# Nanobody design against a Bet v I/Major latex protein domain-containing protein from Proteaceae

Target sequence: MAGEVATFEVEIEIKTPVQKFFNIYADHVTLLPQVLPDMFKSTTVVKGDGKSVGSIVDWEYMLEPPTVETARQTIEAIDEENMLLTKRFYGGDLGKKFHTYRATLKAYKKGGKDYVKWSVDIEKTHDEILEPHDYMEFVEKFTKEFDSHLANANIAV

Starting nanobody, numbered sequentially rather than by an antibody scheme: QVQLVESGGGLVQAGGSLRLSCAASGRTFSDYSMGWFRQAPGKEREIVGAIRYDGTMSYYADSVRGRVTISRDYAQNTVYLQMNSLKPEDTAVYYCAAAQSKKWSVAISEDEYDYWGQGTQVTVSS

All structures and effects on binding described here are computed predictions, not laboratory measurements.

## 1. T56N + S105F

With T56N in CDR2 and S105F in CDR3, predicted affinity stays about level with that of the starting design, which remains the baseline.

Binder residue 56 keeps its hydrogen bond to target E11, a link between backbones that needs no particular side chain. F105 still rests against target H133 but cannot make the hydrogen bond that serine did. Elsewhere, binder Y59 picks up target F8 and binder W104 picks up target H133, while binder M57 loses target E140. These gains and losses may cancel.

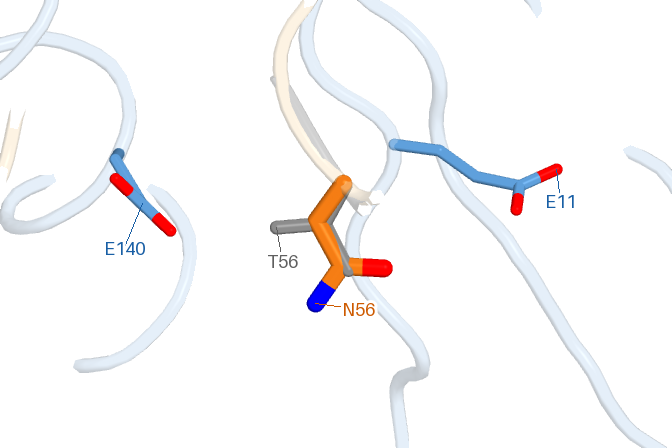
T56N near target E11 and E140, with the old side chain in gray, the new one in orange and target residues in blue. Throughout, dashed lines are the polar contacts of just the one model drawn; the text goes by what most predictions agree on, which may be fewer bonds.

## 2. T28D + T56I

Combining T28D in CDR1 with T56I gives a predicted gain, and this mutant becomes the baseline.

Binder residue 28 has no lasting contact with the target before or after. I56 retains the backbone bond to target E11 and also leans on target E140, which binder M57 lets go. Binder Y59 and V106 both gain contact with target F8. Isoleucine plausibly helps by covering the nonpolar part of the glutamate side chain, and its branched shape suits a strand, but the effects of the two changes cannot be separated.

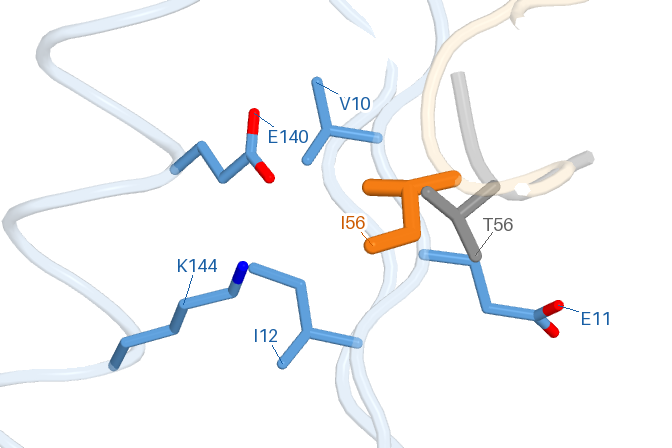
T56I beside target V10, E11, I12, E140 and K144.

## 3. S58T + W104M

S58T in CDR2 together with W104M in CDR3 leaves predicted affinity essentially unchanged. Neither is kept.

T58 makes the same backbone hydrogen bond to target E9 as serine, and M104 takes over the tryptophan's contact with target E137. This suggests that position 58 has room for an extra methyl group and that position 104 does not need a large aromatic ring.

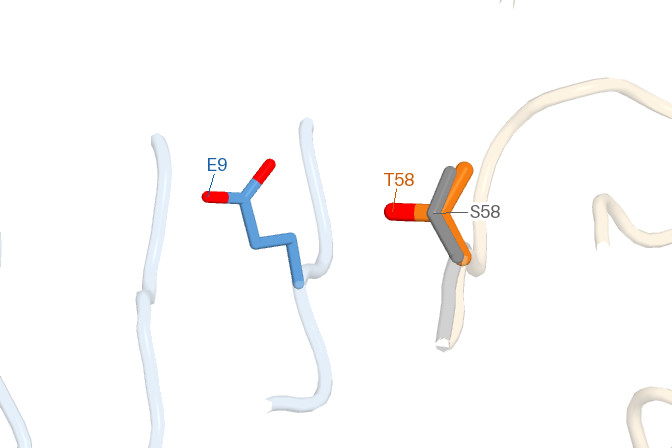
S58T next to target E9.

## 4. S58Y

Predicted affinity falls sharply with S58Y, and the baseline stands.

Binder S58 lies where CDR2 pairs with a target strand, bonding to the backbone of target E9. The tyrosine mutant cannot be placed reliably on the target, so its contacts are unknown. A bulky ring may interfere with this close pairing.

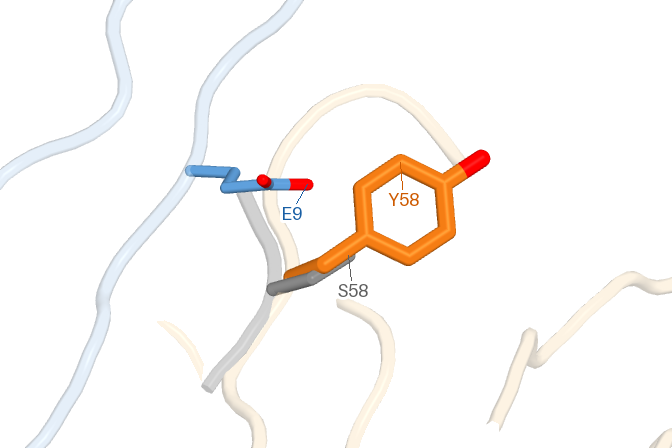
S58Y and target E9.

## 5. S58N

S58N is expected to be a much weaker binder than the baseline and is dropped.

The backbone bond to target E9 survives, but binder I56 no longer reaches target E140. That seems a small loss for so large an effect. Asparagine is longer than serine or threonine and generally less suited to strands, so it may strain this stretch of CDR2.

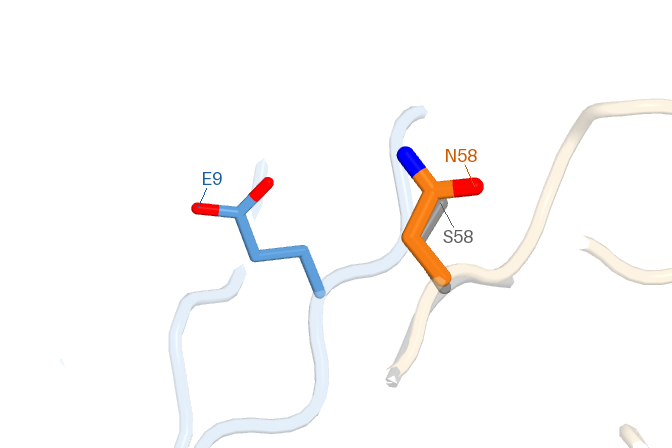
S58N alongside target E9.

## 6. S105M

The S105M mutant underperforms the baseline in silico by a wide margin, so serine stays.

In the baseline, binder S105 simply lies against target H133, and methionine does the same. The contacts do not explain the drop. Nor is size or hydrophobicity alone a convincing cause, since phenylalanine was tolerated here alongside T56N.

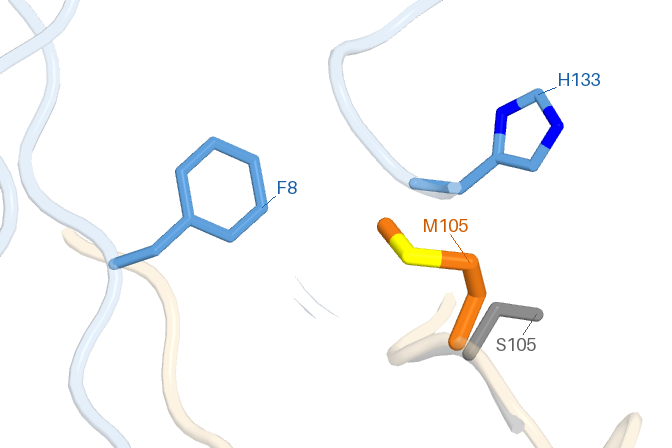
S105M near target F8 and H133.

## 7. I56L + Y59F

Making both I56L and Y59F in CDR2 brings a predicted loss, and neither change is retained.

L56 holds the backbone bond to target E11 but gives up the contact with target E140. F59 still touches target A6 but loses target F8, and binder R65, in the framework, loses target A6. Leucine branches farther from the backbone than isoleucine, and phenylalanine lacks the tyrosine hydroxyl. Either difference could loosen the fit along the target strand.

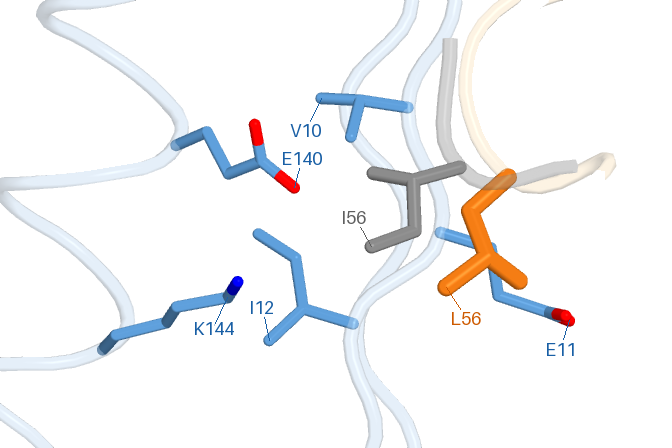
I56L among target V10, E11, I12, E140 and K144.

## 8. S105T

S105T makes no appreciable difference to predicted affinity, and the baseline is unchanged.

Threonine sits against target H133 as serine does. Both are small hydroxyl-bearing residues, and the added methyl group finds no new partner.

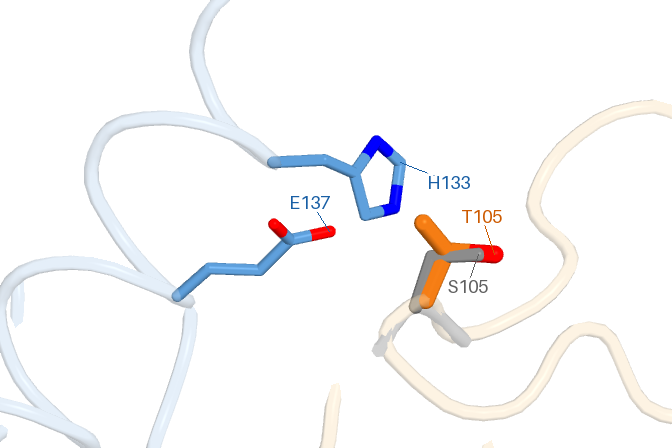
S105T with target H133 and E137.

## 9. S105R

Predicted affinity rises with S105R, which is carried forward into the baseline.

Arginine keeps the contact with target H133 and shows no new one, so direct contacts do not account for the gain. However, H133 belongs to a helix that also carries target D134 and E137, with target E131 just before it. A long, positively charged side chain may benefit from these acidic surroundings even without a fixed salt bridge.

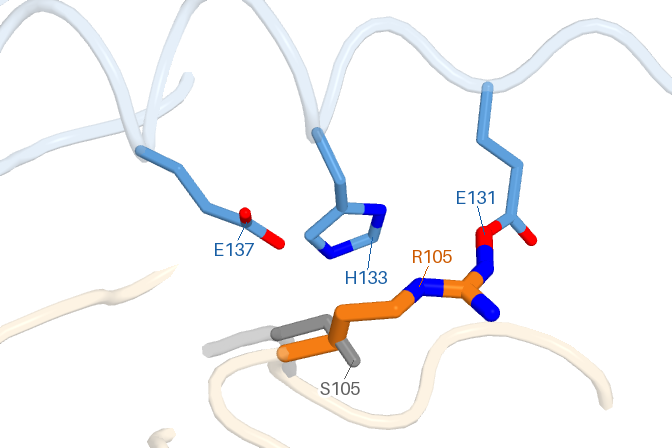
S105R near target E131, H133 and E137.

## 10. S58G + Y59F

The S58G + Y59F mutant is expected to be a weaker binder than the baseline and is set aside.

G58 still bonds to the backbone of target E9, and F59 touches both target A6 and F8. The losses are in the binder framework: D62 parts from target E4, while R65 loses its contact with target A6 and its hydrogen bond to the backbone of target V5. Glycine may make the strand too flexible. Y59F may also contribute, as R65 lost the same A6 contact in mutant 7, but it is not tested alone.

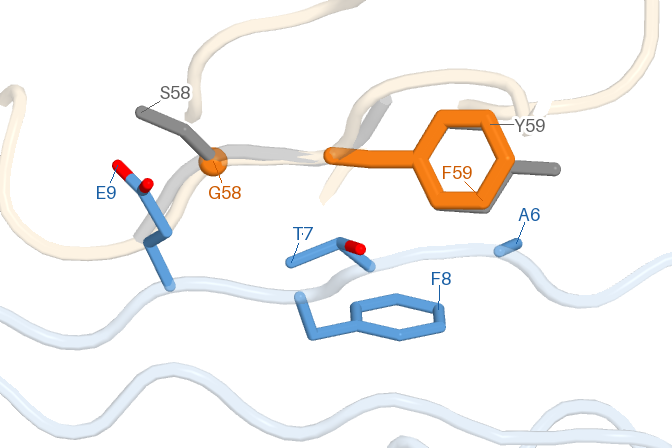
S58G + Y59F along target A6, T7, F8 and E9.

## 11. I108W

For I108W in CDR3, predicted affinity falls, and isoleucine is retained.

Binder I108 nestles against target F8, E131 and H133. Tryptophan keeps F8 and E131, adds a hydrogen bond to E131 and reaches target P132, but loses H133. The new interactions apparently do not make up for this, perhaps because a compact aliphatic side chain fits between F8 and H133 better than a broad, rigid ring.

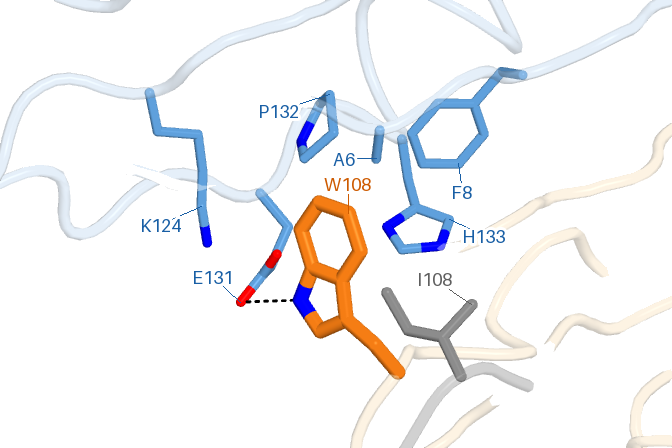
I108W surrounded by target A6, F8, K124, E131, P132 and H133.

## 12. V106L + S109R

With the CDR3 changes V106L and S109R, the nanobody outperforms the baseline in silico. Both are adopted.

Like valine, L106 contacts target F8 and hydrogen-bonds through its backbone to target H133, though it no longer packs against the histidine. Binder residue 109 makes no persistent contact as either serine or arginine. Nearby, binder R105 now forms salt bridges with target D134 and E137, while binder I108 loses target E131.

A small shift of the loop may bring R105 into line with the acidic helix, and R109 may add longer-range attraction. Neither change can be credited by itself.

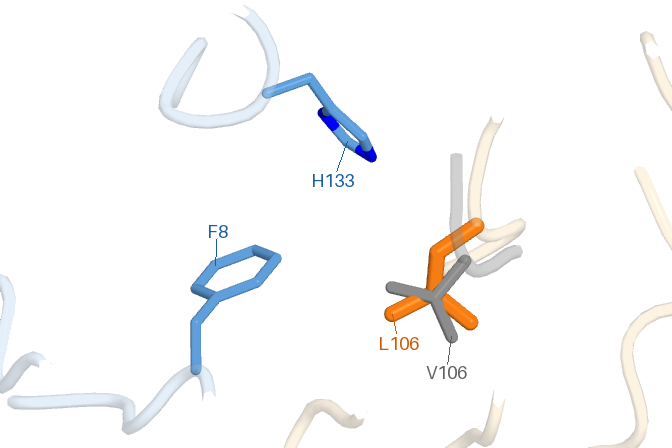
V106L against target F8 and H133.

## 13. I56L + R105L

Pairing I56L with R105L causes a large predicted loss, so both are discarded.

L56 again keeps the backbone bond to target E11 and loses target E140. L105 only grazes target H133 and E137 and, being uncharged, cannot replace the arginine's salt bridges to target D134 and E137. Binder M57 also loses a contact with target F8. The missing charge is a likely contributor, although I56L appeared in an earlier predicted loss and may share responsibility.

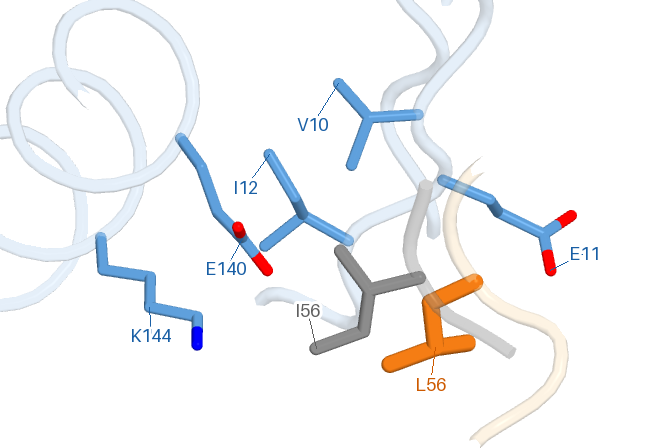
I56L close to target V10, E11, I12, E140 and K144.

## 14. R52E + S58T

The CDR2 mutant R52E + S58T underperforms badly in silico, leaving the baseline in place.

In the baseline, binder R52 forms a salt bridge with target E140 and binder S58 bonds to the backbone of target E9. No trustworthy binding arrangement emerges for the mutant. Since S58T was tolerated in mutant 3, R52E is the likelier cause. It would replace attraction with repulsion at target E140, which already has the negative charge of binder D54 nearby.

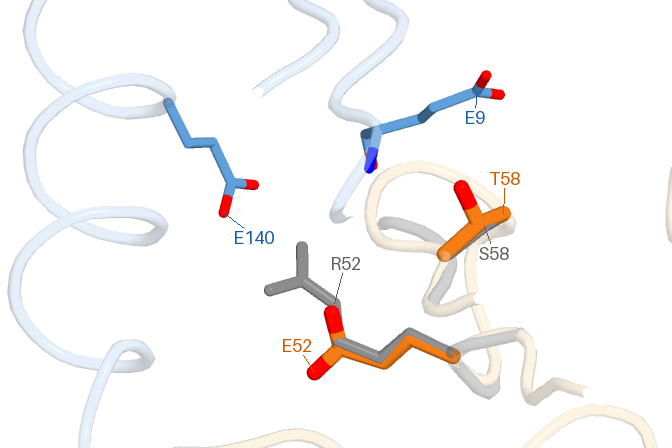
R52E + S58T laid onto the baseline's pose, with target E9 and E140.

## 15. W104T

W104T is expected to be a stronger binder and replaces the baseline.

By this stage binder W104 only brushes target E137, and threonine has no sustained contact with the target, so no new contact explains the gain. Methionine made no evident difference here in mutant 3, when residue 104 still lay against E137. With that contact now marginal, a small polar residue may suit the loop better than a large ring with little to do.

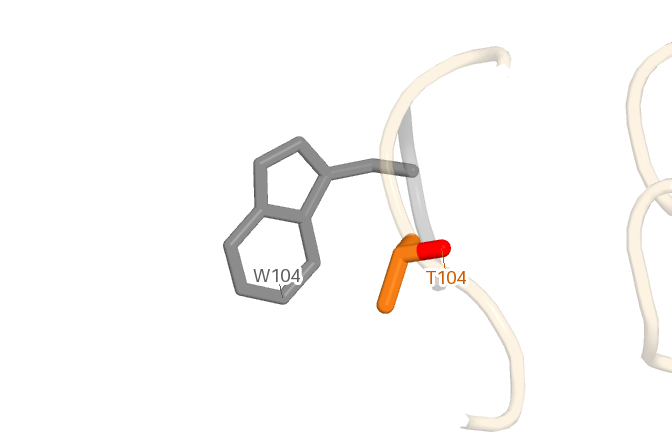
W104T, with the previous binder laid onto the new pose and no target residue close enough to be drawn.

## Best design overall

Mutant 15 is the best design, carrying T28D + T56I + W104T + S105R + V106L + S109R. Its predicted affinity is far above that of the starting nanobody, and its interface is modelled with confidence.

Final sequence: QVQLVESGGGLVQAGGSLRLSCAASGRDFSDYSMGWFRQAPGKEREIVGAIRYDGIMSYYADSVRGRVTISRDYAQNTVYLQMNSLKPEDTAVYYCAAAQSKKTRLAIREDEYDYWGQGTQVTVSS

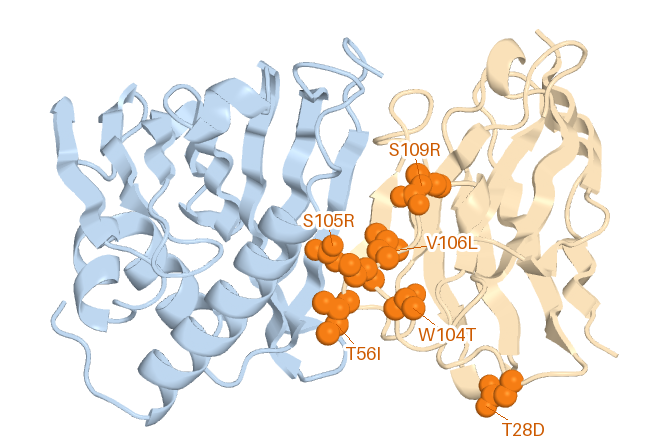
The final complex, with the target in pale blue, the binder in pale orange and side chains that differ from the start as orange spheres.

## What the predictions favor

The target offers a strand for backbone pairing, with binder I56, S58 and Y60 bonding to target E11, E9 and T7. The predictions favor isoleucine at 56, where it also reaches target E140, and serine at 58, with threonine apparently tolerated. Beside these, binder M57 lies against target V10, M136 and E137, and binder Y59 against target A6 and F8. In the framework, D62 meets target E4 and V5, while R65 contacts target V5 to T7 and forms a salt bridge with target D121. M57, Y60, D62 and R65 are never varied, so their side-chain preferences remain open.

The target's acidic helix favors positive charge, supplied by binder R52 opposite E140 and binder R105 opposite D134 and E137. Medium-sized aliphatic side chains suit the neighboring patch, with binder L106 at target F8 and binder I108 at target E131 and H133. Binder position 104 can be small and polar. D28 and R109 arrived with other changes and make no steady contact, so their own value is uncertain.

The predictions argue against tyrosine or asparagine at binder position 58, methionine at 105, tryptophan at 108 and, most likely, an acid at 52. I56L, S58G, Y59F and R105L also call for caution, though each is seen only in combination.